# Sequence Changes and Predicted Binding in a Minibinder against a Dioxygenase Beta Subunit

The target is the aromatic-ring-hydroxylating dioxygenase subunit beta from Alcaligenaceae.

Target sequence: MKMIAPDAELRTNIEDFLIAEARMLDQRRFEEWASLFTEDGYYWAPSKPEQQDPWNEVSLFFDDREIMENRIARLRHPKIYAQLPASRAVRQISNIKIDDHEEGGLIQAHSTFFMFEHRPTLPHPVERIFAGHVTHCLLRSDGTFKIASKKVLIANCDAVHDPMFVYF

Starting binder sequence: GEDDDEDDDAEFLELLDEVEAIAFEMQRIAMEANIGKEYNKFDREKIKLMGKFLDSDDPEEVLEEAKELFEEFLEWVEEQ

All structures and binding changes described here are the output of computational models; none has been observed in an experiment.

## 1. E to A at position 20

The first variant carries the substitution E to A at position 20, in binder helix 1, and its predicted binding is reduced relative to the starting design. In the starting model, E20 forms a salt bridge with the target's R74. Alanine has no charge and makes no lasting contact there. Binder residues F12 and L16 also lose contacts, with target H77 and I80 respectively. The likeliest reason for the drop is the loss of a negative charge facing a positive one. E20 stays in the working design.

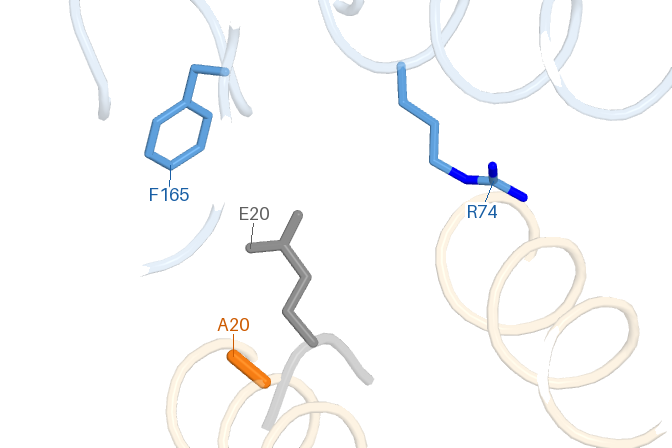
Close-up of E to A at position 20, with the old side chain in gray, the new one in orange, and target residues R74 and F165 in blue. These views use one predicted model apiece and draw its polar contacts as dashes; some don't hold up in repeat predictions, and the text doesn't count them.

## 2. I to P at position 47

This variant has I to P at position 47, in binder helix 2, and the predicted effect is negative. I47 sits against the target's I67, and P47 still does, so the local contact doesn't account for the result. The one recorded loss is distant: binder F12 no longer packs against target H77. Proline fits poorly within a helix because its backbone nitrogen has no hydrogen to share, and a disturbed helix 2 is a plausible cause. The working design keeps I47.

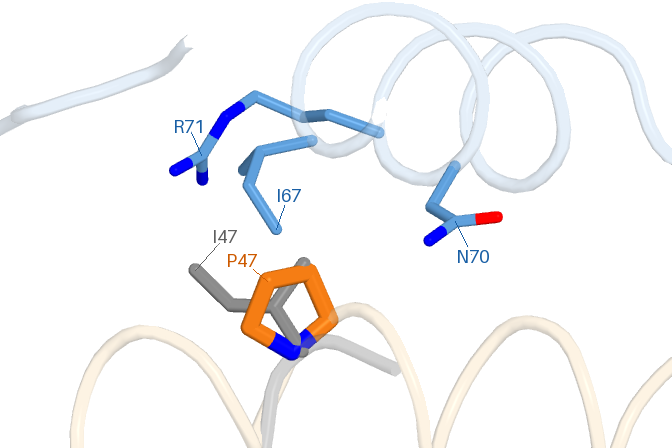
Close-up of I to P at position 47, with target residues I67, N70 and R71.

## 3. G to A at position 36

Here the substitution is G to A at position 36, at the start of binder helix 2, and it makes a poorer predicted binder. G36 lies close to the target loop W55 to V58 but touches it only lightly. A36 rests more firmly on target N56 and E57, while the neighboring binder residue K37 loses its backbone-to-backbone hydrogen bond with N56. Even a methyl group may be too large for this tight spot. Glycine is retained.

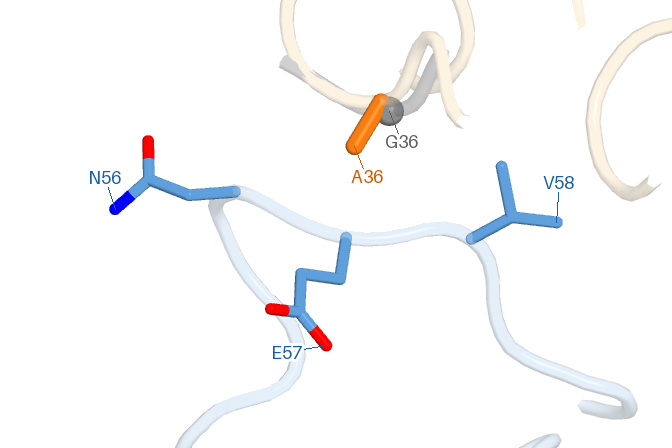
Close-up of G to A at position 36, with target residues N56, E57 and V58.

## 4. R to K at position 44, I to H at position 47, K to I at position 48

Three substitutions in binder helix 2 are combined: R to K at position 44, I to H at position 47 and K to I at position 48. Together they are predicted to improve binding. K44 keeps the salt bridges that R44 makes with target D64 and E66. H47 still packs against I67 and adds a hydrogen bond to R74. I48 gives up K48's salt bridge with E66 but continues to lie against that residue. Elsewhere, binder E20 loses its salt bridge with R74, so the gain comes despite a lost ionic contact. The added polar contact at position 47 may help, but the three effects can't be separated. All three substitutions enter the working design.

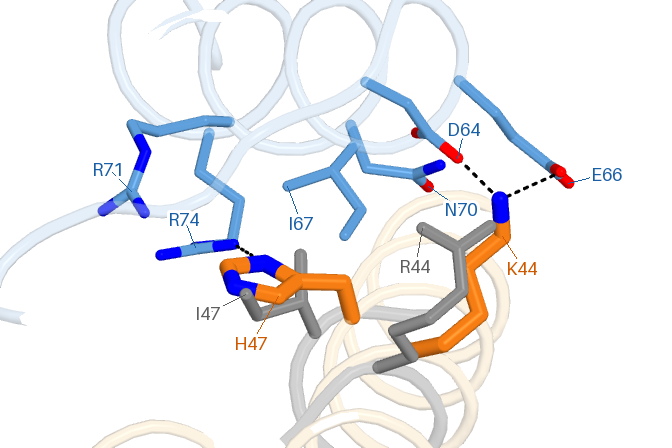
Close-up of R to K at position 44 and I to H at position 47, with target residues D64, E66, I67, N70, R71 and R74.

## 5. E to D at position 20, E to R at position 45

The next variant pairs E to D at position 20, in helix 1, with E to R at position 45, in helix 2. The modelled interaction gets stronger. E20 has no lasting contact in the current model, whereas D20 forms a salt bridge with target R74. Position 45 touches nothing on the target before or after. H47 exchanges its hydrogen bond to R74 for one from its backbone to N70. The restored salt bridge is a reasonable explanation, although R45 could also contribute, since a positive charge may favor a target surface that has acidic residues nearby. Both substitutions are carried forward.

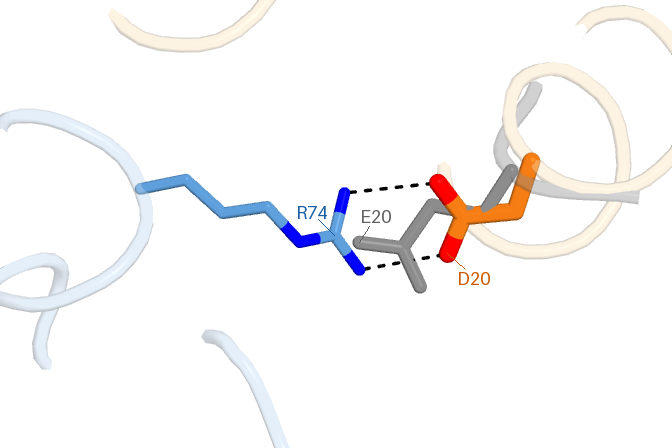
Close-up of E to D at position 20, with target residue R74.

## 6. E to A at position 78

With E to A at position 78, near the end of binder helix 3, predicted binding is unchanged. Neither side chain reaches the target, and no other contact shifts. Removing a charge this far from the interface appears to cost nothing in the model. The working design remains as it was, with E78.

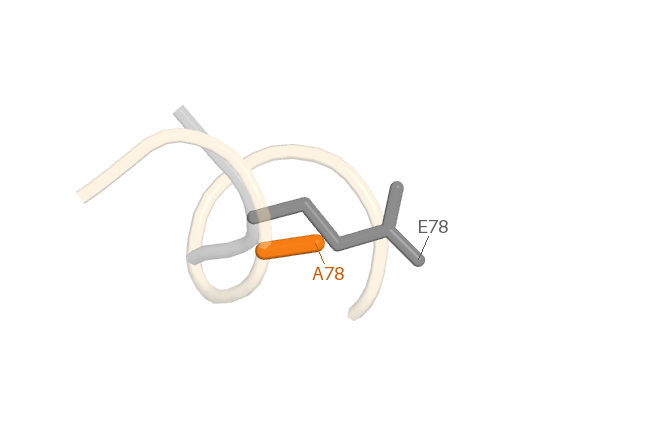
Close-up of E to A at position 78, where no target residue is close enough to be drawn.

## 7. A to S at position 30, H to A at position 47

This variant joins A to S at position 30, in helix 1, with H to A at position 47, in helix 2, and predicted binding is greatly reduced. Position 30 only grazes target V58, with either residue. At position 47, histidine packs against target I67 and R71; alanine keeps the I67 contact and the backbone hydrogen bond to N70 but loses R71. The smaller side chain covers less of the target, which may explain part of the drop, though the serine can't be excluded. Neither substitution is kept.

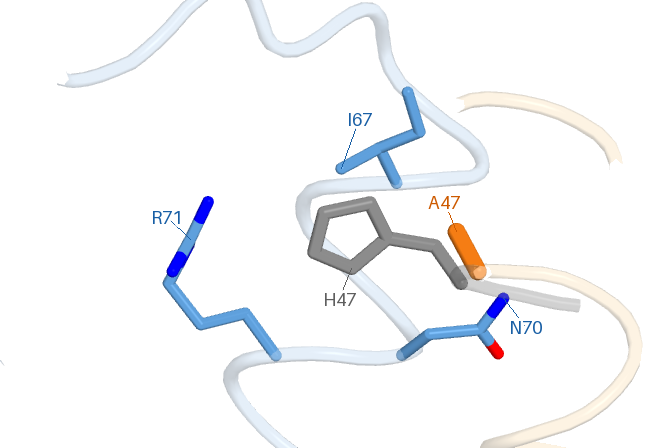
Close-up of H to A at position 47, with target residues I67, N70 and R71.

## 8. Q to K at position 27

A single substitution, Q to K at position 27 in helix 1, gives a better predicted binder. Q27's side chain hydrogen-bonds to the backbone of target S59. K27 keeps that bond, adds another to the backbone of L60, and packs against V58. Lysine's longer side chain, greasy along its length and charged at its tip, plausibly suits a site that offers both a hydrophobic residue and backbone polar groups. K27 joins the working design.

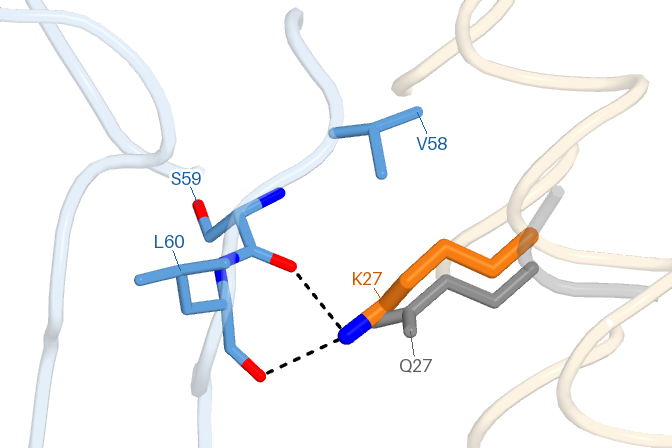
Close-up of Q to K at position 27, with target residues V58, S59 and L60.

## 9. D to Q at position 7, F to A at position 24, E to A at position 71

Three scattered substitutions are tested together: D to Q at position 7 and F to A at position 24, both in helix 1, and E to A at position 71, in helix 3. The predicted effect is neutral. Positions 7 and 71 have no target contact in either form. F24 makes only slight contact with target H161, and A24 makes none. An aromatic ring with so little to press against probably adds little. The working design keeps its original residues.

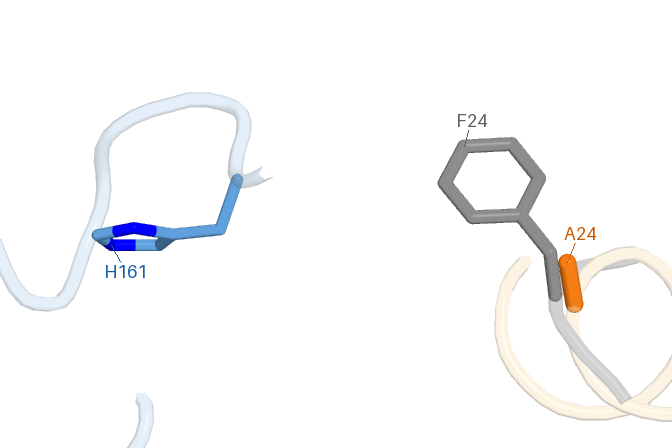
Close-up of F to A at position 24, with target residue H161.

## 10. K to N at position 27, H to E at position 47

Substituting K to N at position 27 and H to E at position 47 is predicted to impair binding severely. N27 loses the hydrogen bonds to the backbone of S59 and L60 and retains only a light touch on V58. E47 still packs against I67 and forms a salt bridge with R74, but D20's salt bridge with that same arginine disappears, as do contacts from binder L13 and L16. Asparagine is probably too short to replace lysine's contacts. How much each substitution contributes is unresolved, and neither is adopted.

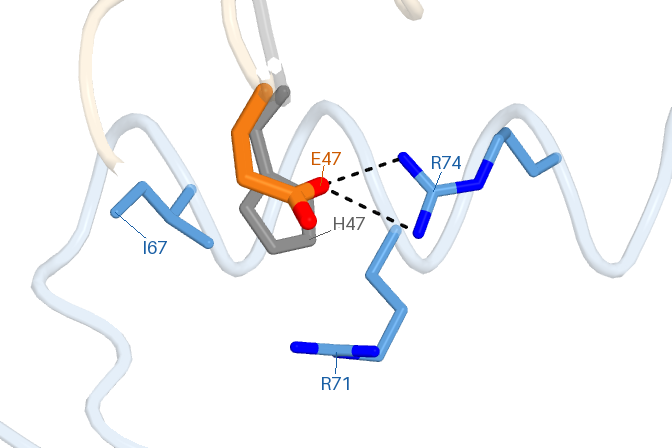
Close-up of H to E at position 47, with target residues I67, R71 and R74.

## 11. M to A at position 31

M to A at position 31, toward the end of helix 1, leaves predicted binding essentially the same. M31 packs against target V58, while A31 scarcely reaches it. The model therefore seems to place little value on this hydrophobic contact, perhaps because other binder residues also cover V58. M31 stays.

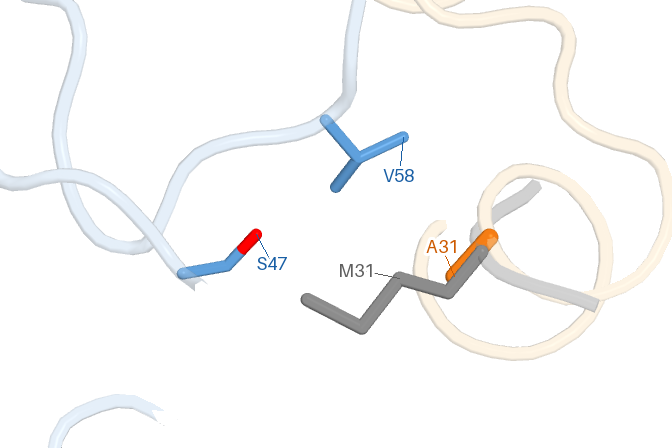
Close-up of M to A at position 31, with target residues S47 and V58.

## 12. D to S at position 3, D to E at position 5

Near the start of the binder, D to S at position 3 is combined with D to E at position 5, and the modelled interaction is no stronger or weaker. None of these side chains, old or new, contacts the target. Their distance from the interface is a sufficient explanation. The working design retains both aspartates.

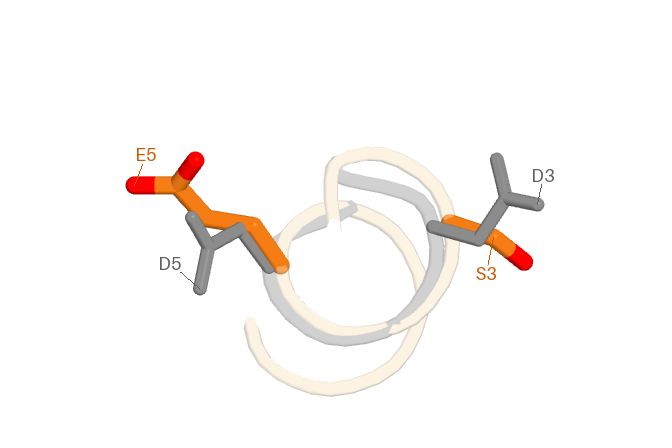
Close-up of D to S at position 3 and D to E at position 5, where no target residue is close enough to be drawn.

## 13. D to E at position 5

Tested alone, D to E at position 5 also leaves predicted binding level with the working design. The charge is preserved, and neither residue meets the target. H47 gains a contact with target R71 in this model, but without any matching gain in predicted binding. D5 is kept.

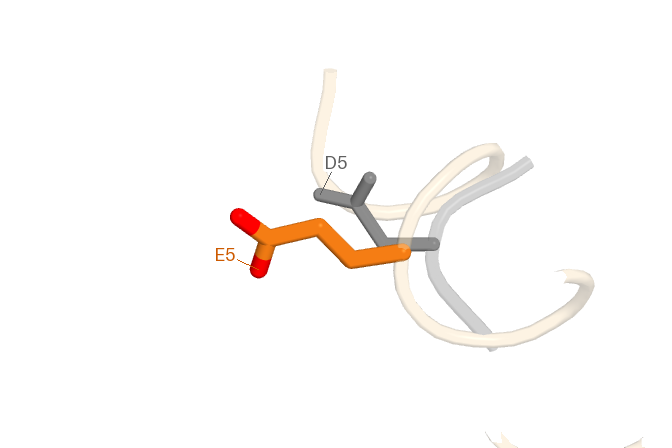
Close-up of D to E at position 5, where no target residue is close enough to be drawn.

## 14. D to P at position 17

The substitution D to P at position 17, within helix 1, yields a poorer predicted binder. Position 17 itself has no target contact before or after. Its neighbors do change: L13 loses its packing on target I80 and L16 loses R74, while F12 gains I80. As proline tends to disrupt helices, a shift in the contact-bearing helix is a likely cause. D17 remains.

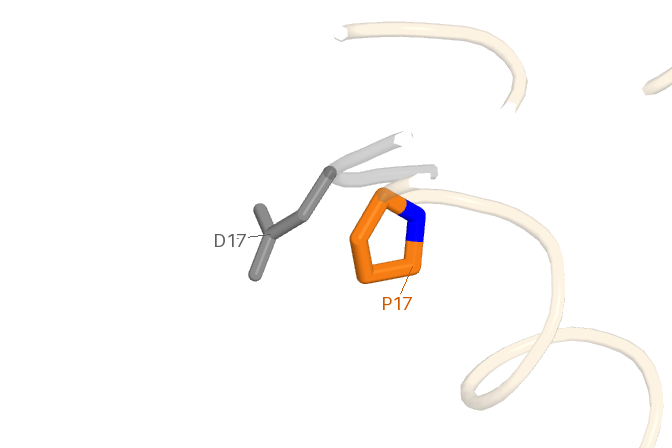
Close-up of D to P at position 17, where no target residue is close enough to be drawn.

## 15. L to I at position 13

L to I at position 13, in helix 1, produces no change in predicted binding. Both residues pack against target I80 and Q83. The two side chains are equal in size and similarly hydrophobic, so the model has little reason to distinguish them. The working design keeps L13.

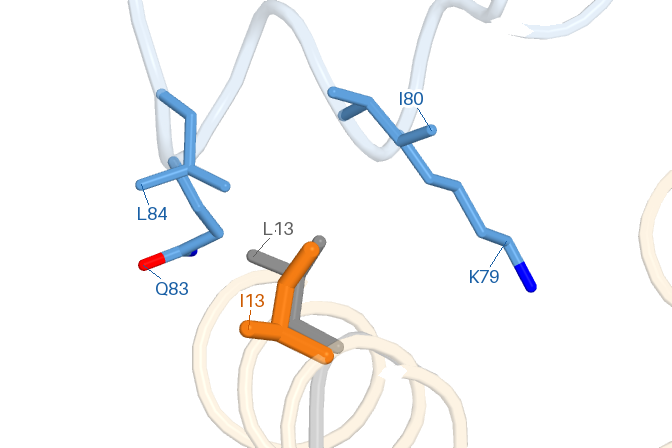
Close-up of L to I at position 13, with target residues K79, I80, Q83 and L84.

## 16. G to N at position 36

Position 36 is revisited with G to N, and predicted binding falls sharply. N36 appears to gain contacts: its side chain hydrogen-bonds to the backbone of target N56 and V58 and packs against N56 and E57. In exchange, binder N40 loses its hydrogen bond to the backbone of W55. The contact changes alone don't explain so large a drop, but crowding by a bulkier side chain would fit this result and the earlier alanine result. G36 is retained.

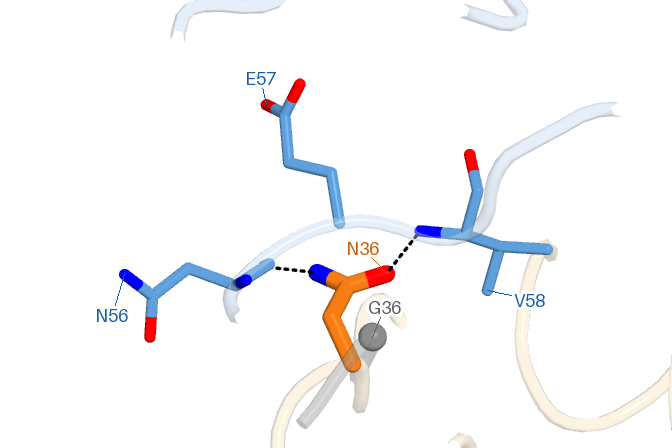
Close-up of G to N at position 36, with target residues N56, E57 and V58.

## 17. D to N at position 20, K to R at position 44, L to D at position 54

This variant combines D to N at position 20, K to R at position 44 and L to D at position 54, and it is a far poorer predicted binder. N20 loses the salt bridge with target R74. R44 keeps its salt bridges with D64 and E66 but no longer packs against E66 and I67. D54 forms its own salt bridge with R74, yet F12, L13 and L16 all lose contacts in helix 1. Placing a charge where leucine packs against A73, R74 and H77 may be costly, but the three contributions can't be divided. None is carried forward.

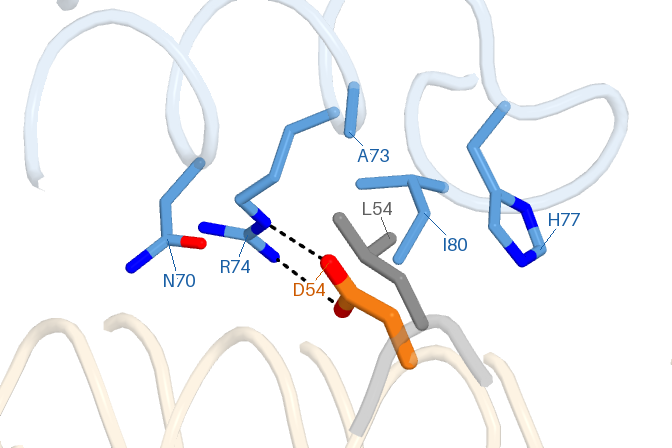
Close-up of L to D at position 54, with target residues N70, A73, R74, H77 and I80.

## 18. D to S at position 3, E to A at position 14

D to S at position 3 and E to A at position 14, both in helix 1, together have no appreciable effect on predicted binding. Neither position contacts the target in either form, which fits the flat result. The working design is left unchanged.

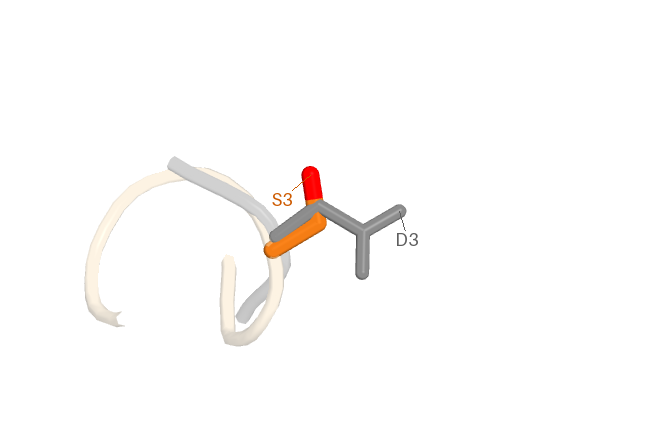
Close-up of D to S at position 3, where no target residue is close enough to be drawn.

## Final design and lessons

The best design is the one reached with Q to K at position 27. It differs from the start by E20D, Q27K, R44K, E45R, I47H and K48I, and its predicted binding is far better than that of the starting design.

Final binder sequence: GEDDDEDDDAEFLELLDEVDAIAFEMKRIAMEANIGKEYNKFDKRKHILMGKFLDSDDPEEVLEEAKELFEEFLEWVEEQ

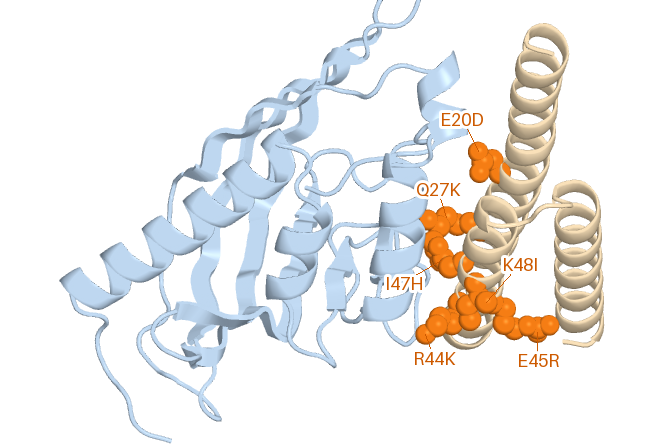
The whole final complex, with the target in pale blue, the binder in pale orange, and the side chains that differ from the start as orange spheres.

The predictions favor a binder that meets this target with two helices. In helix 1, position 20 calls for an acidic side chain opposite R74: removing the charge alone weakens predicted binding, and aspartate is present in the best design, though its advantage over glutamate was never isolated. Position 27 favors lysine over glutamine, the clearest single gain, beside V58 and the backbone of S59 and L60. Position 13 needs a hydrophobic residue near I80 and Q83, with leucine and isoleucine equivalent.

In helix 2, a basic residue at position 44 faces D64 and E66. Lysine is the choice in the best design, but its comparison with arginine is always mixed with other changes. Histidine at position 47 looks favorable beside I67, with the same reservation, as does a hydrophobic residue at position 54 near A73, R74 and H77. Position 36 should stay glycine, since both larger residues tested there reduce predicted binding, even while adding contacts.

Proline is best avoided at positions 17 and 47, inside the helices. Substitutions at positions 3, 5, 14 and 78, away from the target, change little, and even the contact of M31 with V58 appears dispensable. A new contact is therefore not a gain in itself: the predictions favor well-matched side chains that leave the rest of the interface in place.